Scientist: This site on a rhodanese-related sulfurtransferase mixes exposed hydrophobic side chains with long, positively charged arginines and lysines. How does a nanobody cover the greasy parts while accommodating the charges?

The target sequence: MEATISIQELYQKTQEGPLNIIDVRSKEEYGEGHIPGSKNLPLNELPKKYTTLSPHEDYYLVCHSSGRSKRAYQFLSKMNYNVTYATTGVPSWPGSLATD

The starting nanobody: QVQLQESGGGLVQAGGSLRLSCAASGNTSSIILMGWYRQAPGKEREFVASIILSRVKEYADSVKGRFTISRDNAKNTVYLQMNSLKPEDTAVYYCAVEIDSPRGRGGEPDYWGQGTQVTVSS

A model of the two together, with the target as the first chain:
Amino acid sequence: MEATISIQELYQKTQEGPLNIIDVRSKEEYGEGHIPGSKNLPLNELPKKYTTLSPHEDYYLVCHSSGRSKRAYQFLSKMNYNVTYATTGVPSWPGSLATD
Amino acid sequence: QVQLQESGGGLVQAGGSLRLSCAASGNTSSIILMGWYRQAPGKEREFVASIILSRVKEYADSVKGRFTISRDNAKNTVYLQMNSLKPEDTAVYYCAVEIDSPRGRGGEPDYWGQGTQVTVSS
Repeated sequence: MEATISIQELYQKTQEGPLNIIDVRSKEEYGEGHIPGSKNLPLNELPKKYTTLSPHEDYYLVCHSSGRSKRAYQFLSKMNYNVTYATTGVPSWPGSLATD
Repeated sequence: QVQLQESGGGLVQAGGSLRLSCAASGNTSSIILMGWYRQAPGKEREFVASIILSRVKEYADSVKGRFTISRDNAKNTVYLQMNSLKPEDTAVYYCAVEIDSPRGRGGEPDYWGQGTQVTVSS
């Protein structure tokens, strides 16, 4: 069973408190607009950088749609991280996007 | 562009083993997934196994414990070791590759091999 969340539910959760959101899109895509407070960890860098994440935290994975997020989910789940991935992507985010 | 060259198919008795190979060439630095799908006569193409980011292996329930996927990163070659073969494993096996696209729509293979026939006789 895969752990998934809709982008609408993710948005509602961000209104209830801070979340660890990881955007696995490219650096360029992230720079063009991203969910406020999210961190960028491009999928192709994940094998080298996943240990910067804590296995004791819950992470929510997003991308443009769900494909790259699903691949990141499969990777991180196998490495025993607590991850959920969004079933749609950043373009479906109901709020304003950041560029910082 | 990625080109895929498959080998290793053939005819084998039930209970036997085969090893499929698929070498990727061309623009291989963007590959995030290499895997195998199969299509039996009159059926839809179905997922068999994949290796994600050169580390994480996934298998269809029907092949778990019998098939093993592996990858030689230096050769950009993926292998499928098929043990304890059954007649229902008879199919054309396709190598497939997914690439990391900056604006990709994701979740489906981007390149396919031409397929190699595996026939398991009882």

Colleague: Structures and outcomes alike come from computer prediction here, with nothing measured in a lab. Numbering runs sequentially along each chain, without an antibody scheme. Initially, the binder's CDR2 loop covers target L43, P47 and F75, while its CDR3 residue E98 forms a salt bridge with target R71.

Scientist: What does the first swap, G104M, do? That CDR3 glycine only grazes target S65.

Colleague: Predicted binding is stronger, and this becomes the current lead. M104 lies against target G67, R68 and R71, with a hydrogen bond between its backbone and G67's. Binder I32 also gains target R71, and binder P102 reaches target H64. Methionine probably fills space that glycine leaves empty.

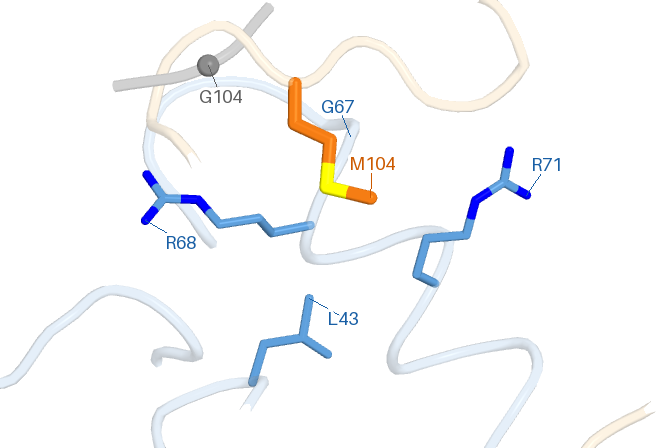
G104M near target G67, R68 and R71, with the old binder overlaid on the new pose (old side chain gray, new orange, target blue). Here and below, any dashes link polar atoms that lie close in one sampled model; the text counts only contacts that most of the models share.

Scientist: Next is I52L+L53F+E58L, in CDR2. I52 rests on target R71 and Q74, L53 covers target L43, L46, P47 and F75, and E58 brushes Q74.

Colleague: The variant is far less likely to bind, by the model. It has no reliable placement on the target, so contacts cannot identify the responsible swap.

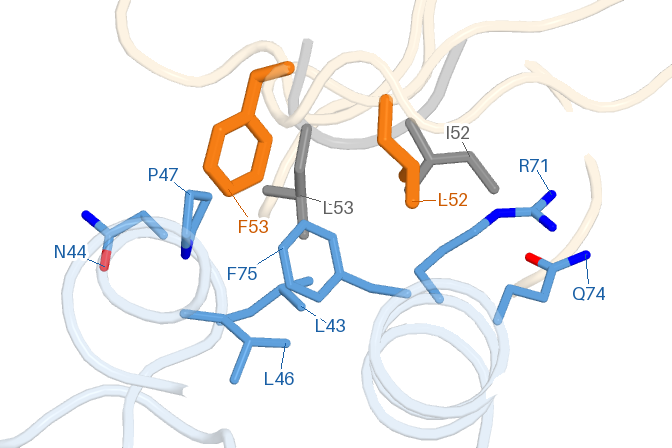
L53F and I52L overlaid on the earlier pose, near target L43, R71 and F75.

Scientist: And L53K+S101G+G106S? L53 occupies that hydrophobic patch. In CDR3, S101 has a backbone hydrogen bond with target R68, and G106 skims target G67, K70 and R71.

Colleague: Predicted binding is greatly reduced, and no dependable complex emerges. Burying lysine's charge among hydrophobic residues is a plausible cost, though the other swaps may contribute.

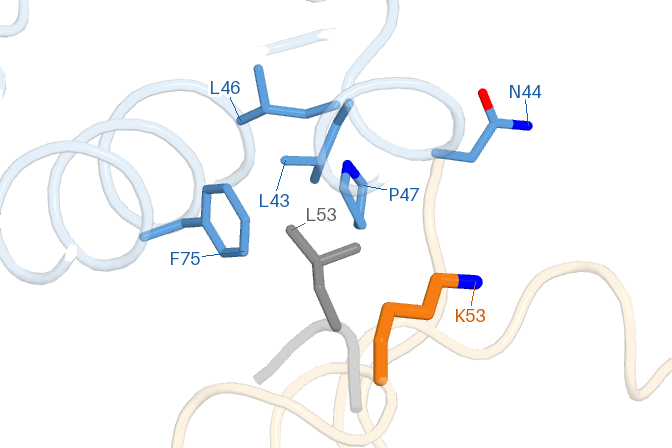
L53K beside target L43, L46, P47 and F75.

Scientist: What about L53F+S101D+G107Y? It changes the same patch residue and serine, plus a CDR3 glycine lightly touching target R71.

Colleague: This round is expected to hurt. F53 keeps target L43, P47 and F75 but loses L46. D101 only grazes target R68, and Y107 skims target K70 and R71. Binder D100 loses its salt bridge to R68, and binder I52 comes off R71. The looser hold on these arginines may explain the drop.

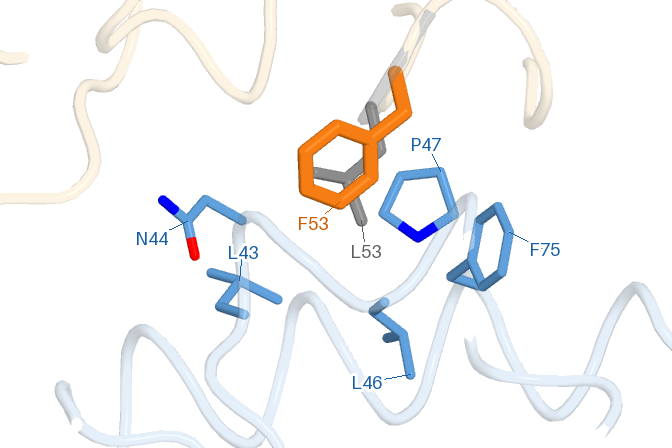
L53F among target L43, L46, P47 and F75.

Scientist: How does V56W+E58T+G106W fare? V56, in CDR2, sits against target F75 and K78, while the other two make only glancing contact.

Colleague: Predicted binding is much weaker, with no trustworthy arrangement to inspect. Two tryptophans may be too bulky here.

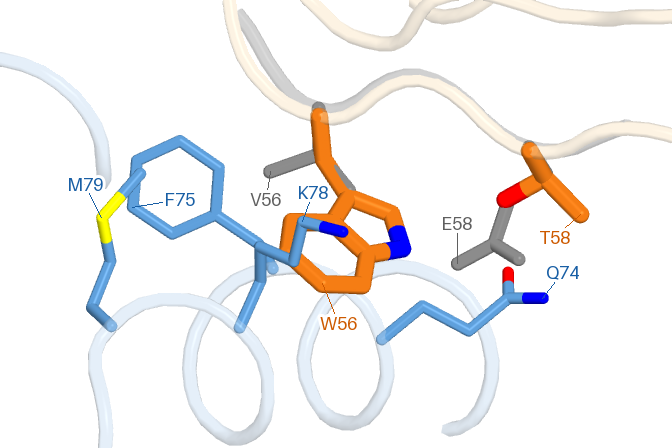
V56W and E58T overlaid on the earlier pose, near target Q74, F75 and K78.

Scientist: What happens with I52L alone, at the contact with target R71 and Q74?

Colleague: It is predicted to be very harmful, leaving the binder's placement uncertain. Leucine matches isoleucine in size but branches farther from the backbone, so shape probably matters. This swap could suffice to explain the second round.

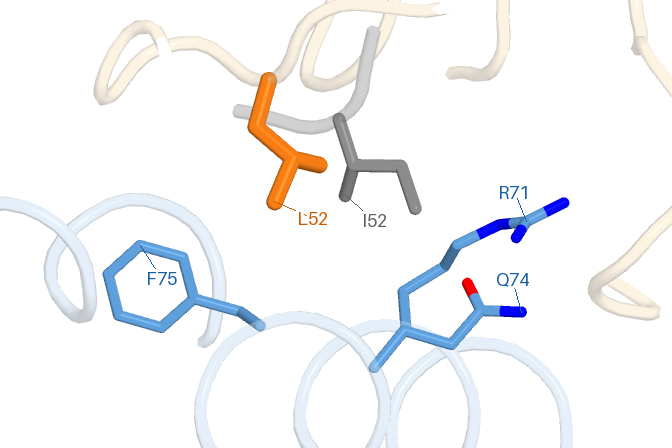
I52L beside target R71, Q74 and F75.

Scientist: Then E58Q+D100S+P102V? E58 brushes target Q74. In CDR3, D100 pairs with the charge of target R68, and P102 leans on target H64 and R68.

Colleague: By the model, binding becomes far less likely, and no convincing pose appears. Removing a salt bridge and a stiffening proline together might unsettle the loop.

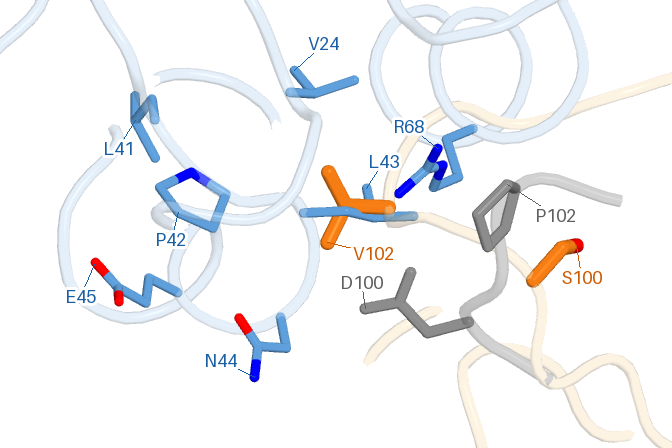
P102V and D100S overlaid on the earlier pose, near target L43, N44 and R68.

Scientist: Consider L33P+S101F+R105K. L33, in CDR1, contacts target R71, S101 bonds to target R68, and R105, in CDR3, just reaches target G67.

Colleague: These are expected to hurt badly. The complex is too uncertain to show why, though proline could distort the backbone of CDR1.

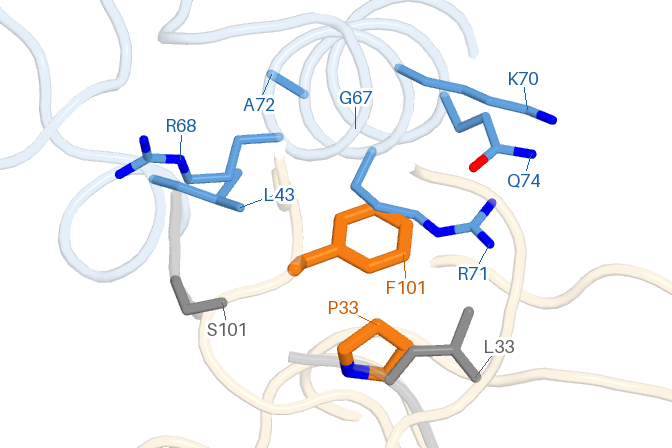
S101F and L33P overlaid on the earlier pose, near target G67, R68 and R71.

Scientist: And I32R+L53I+D100G? I32, in CDR1, touches target L43 and R71, L53 covers the patch, and D100 pairs with target R68.

Colleague: Predicted binding is sharply reduced, without a credible pose. Adding a positive charge and removing a negative one near the target's arginines may cause repulsion.

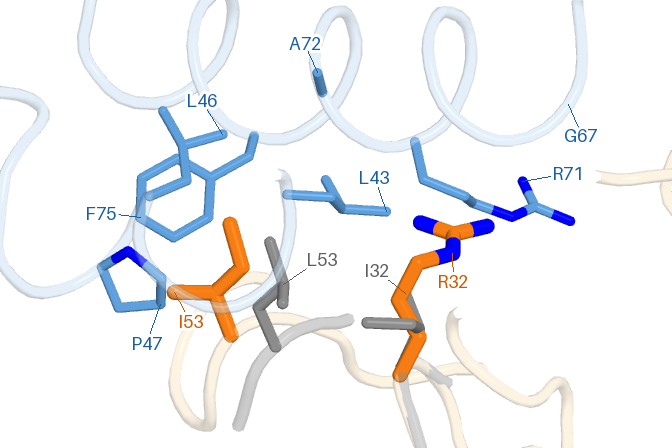
L53I and I32R overlaid on the earlier pose, near target L43, R71 and F75.

Scientist: What does L33M do by itself, where leucine rests on target R71?

Colleague: Predicted binding is essentially unchanged, so the current lead still carries only G104M. M33 merely grazes R71, while binder M104 gains target L43. Those shifts may offset each other.

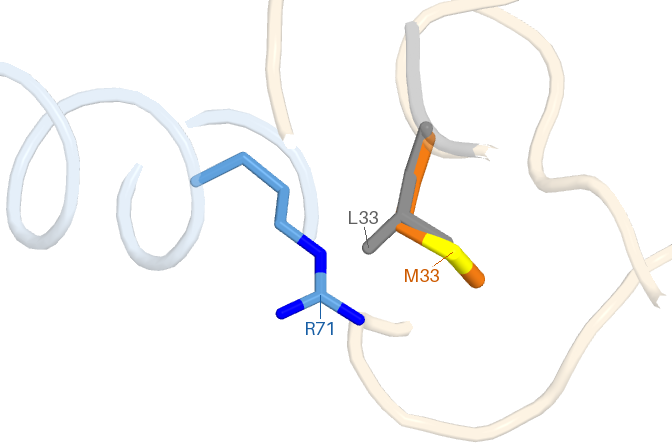
L33M beside target R71.

Scientist: How about L33M+L53F+D100Y? The old residues meet the target at R71, the hydrophobic patch and R68, respectively.

Colleague: Predicted binding is improved, and all three join the current lead. M33 brushes target R71, and F53 covers target L43, P47 and F75. Y100 gives up the salt bridge to lie against target N44 and hydrogen-bond with it. Binder P102 gains backbone hydrogen bonds with target S26 and R68, and binder E98 settles against R71, although binder I32 loses its packing and binder S101 its bond. CDR3 probably seats differently, but this round cannot credit any single swap.

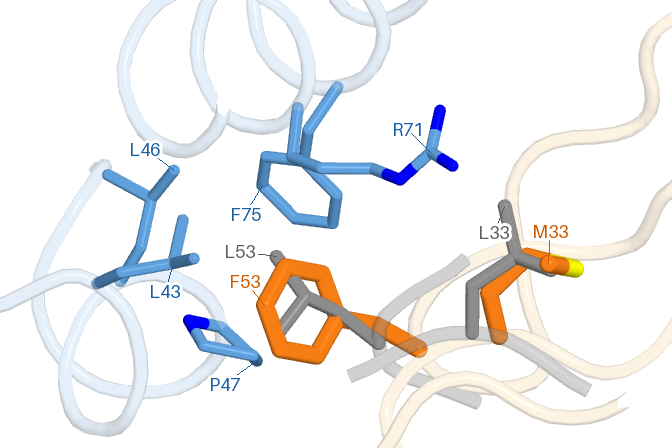
L53F and L33M near target L43, P47, R71 and F75.

Scientist: Next comes R55I+K57T+E58L, in CDR2. R55 hydrogen-bonds to target Y50 and lies on target F75 and M79. K57 and E58 skim target K78 and Q74, respectively.

Colleague: The set is expected to help and is carried forward. I55 retains only F75, but T57 makes a backbone hydrogen bond with K78, and L58 nestles against Q74 and K78. Binder F53 gains target L46 and binder V56 gains M79, while binder I52 loses target R71. Less positive charge near K78, with more nonpolar contact along its stem, may be the benefit.

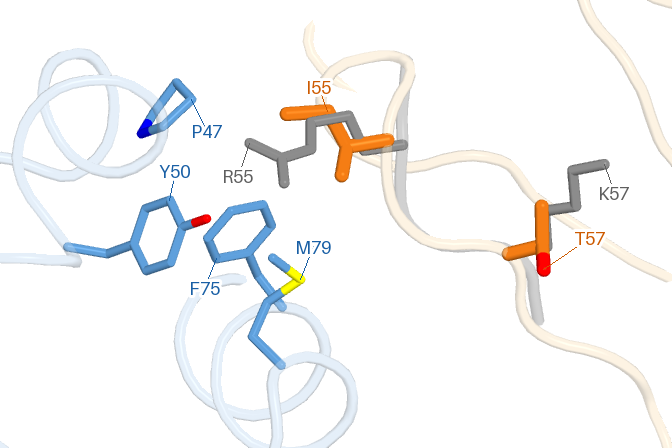
R55I and K57T with target P47, Y50, F75 and M79.

Scientist: What of F53L+R105K+G107V? F53 spans the patch, R105 now bonds backbone to backbone with target R68, and G107 has a backbone hydrogen bond with target R71.

Colleague: Predicted binding is much weaker. L53 misses target L46, K105 bonds to target S65 and S66 instead, and V107 presses on target G67, K70 and R71. Binder I52 and Y100 gain contacts, but binder V56, L58 and E98 lose some packing. A displaced CDR3 may compound a poorer fit at the patch.

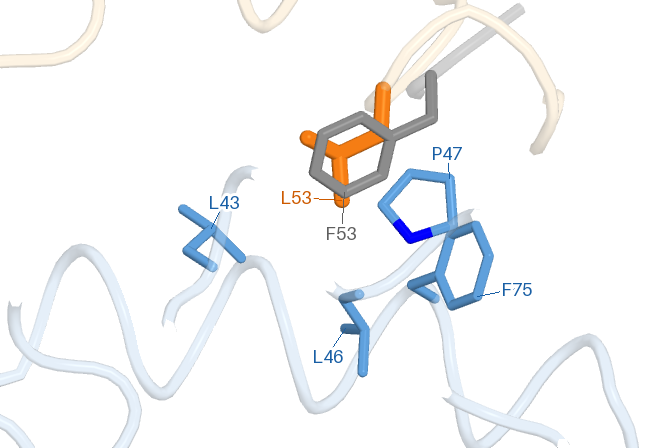
F53L beside target L43, L46, P47 and F75.

Scientist: And E98P+Y100F+G106N? E98 forms the salt bridge with target R71, Y100 bonds to target N44, and G106 grazes target G67 and R68.

Colleague: Together they are predicted to be very harmful, and no pose is reliable. Losing both the carboxylate and the tyrosine hydroxyl could remove polar anchors, while proline might bend the loop.

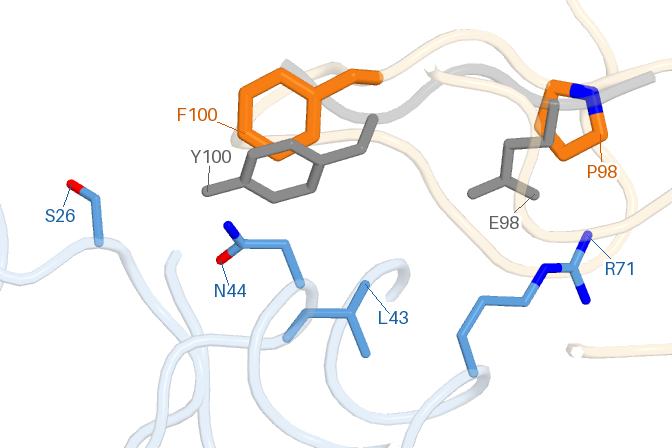
Y100F and E98P overlaid on the earlier pose, near target N44 and R71.

Scientist: How does I55D+T57P+L58S do? I55 touches target F75, T57 bonds to target K78, and L58 lies along target Q74 and K78.

Colleague: That variant is far less likely to bind, by the model. All three new residues make only faint contact. Binder I52 regains target R71, but binder F53 and V56 lose target L46 and M79, respectively. The polar replacements probably strip away hydrophobic cover, and proline may disrupt backbone bonding.

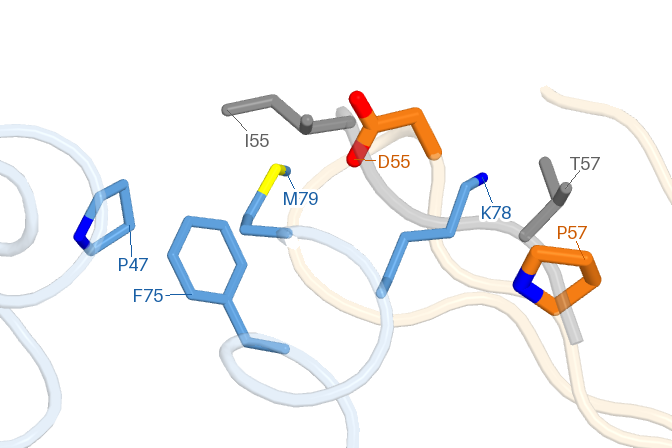
I55D and T57P near target F75, K78 and M79.

Scientist: Then M33F+I52L+E98K? M33 brushes target R71, I52 rests on target Q74, and E98 pairs with R71.

Colleague: Predicted binding is greatly reduced, with no dependable placement. I52L is already very costly alone in an earlier lead, and lysine facing R71 probably adds repulsion.

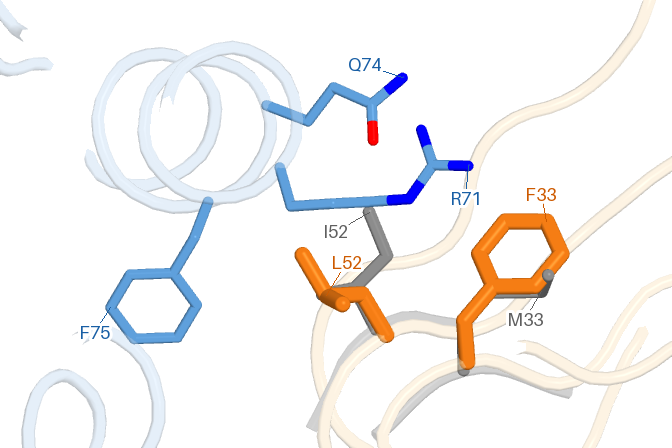
I52L and M33F near target R71, Q74 and F75.

Scientist: What about F53L alone, where phenylalanine covers target L43, L46, P47 and F75?

Colleague: Predicted binding is weaker, so F53 stays. Leucine reaches the same partners, but binder I52 shifts from target Q74 to R71, and binder L58 loses target K78. The larger ring seems to seat CDR2 better in this background, although it does not rescue every earlier combination.

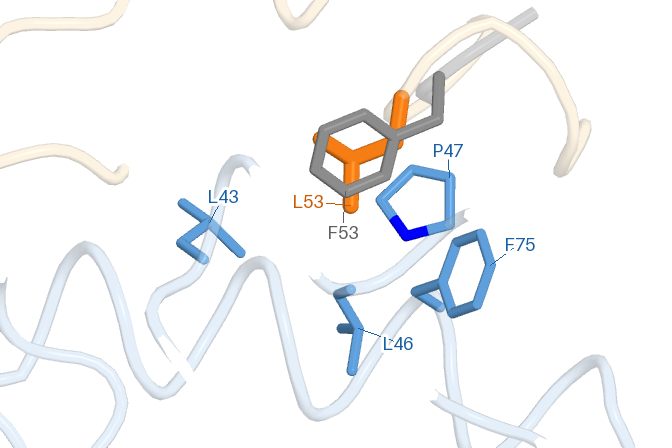
F53L among target L43, L46, P47 and F75.

Scientist: Which design is best overall?

Colleague: The one carrying L33M+L53F+R55I+K57T+E58L+D100Y+G104M. Its predicted binding is far stronger than the starting nanobody's, and its interface is modelled with confidence.

Its sequence: QVQLQESGGGLVQAGGSLRLSCAASGNTSSIIMMGWYRQAPGKEREFVASIIFSIVTLYADSVKGRFTISRDNAKNTVYLQMNSLKPEDTAVYYCAVEIYSPRMRGGEPDYWGQGTQVTVSS

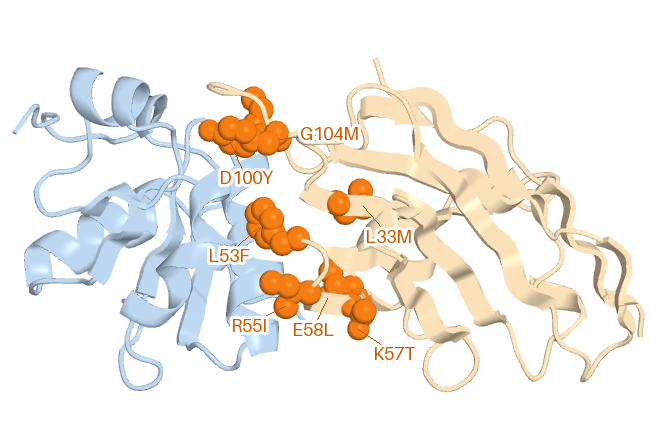
The whole final complex, target pale blue and binder pale orange, with side chains that differ from the start as orange spheres.

Scientist: So what does this target want from a binder?

Colleague: The predictions favor a hydrophobic CDR2, with phenylalanine at 53 over target L43, L46, P47 and F75, and isoleucine at 52 against target Q74. Aliphatic side chains at binder 55, 56 and 58 line the target helix from Q74 to M79, where binder T57 adds a backbone hydrogen bond.

In CDR3, they favor glutamate at 98 for target R71, tyrosine at 100 for target N44, and methionine at 104 against target R68. Binder R103 forms a salt bridge with target E32, while binder R105 and G107 add backbone hydrogen bonds. Only the preferences at 52, 53 and 104 rest on single swaps, so the others are more tentative.

They disfavor leucine at binder 52 and, judging from combined swaps, charge on the hydrophobic patch, added positive residues facing R71, new prolines at contact positions, and bulky replacements for binder G106 and G107.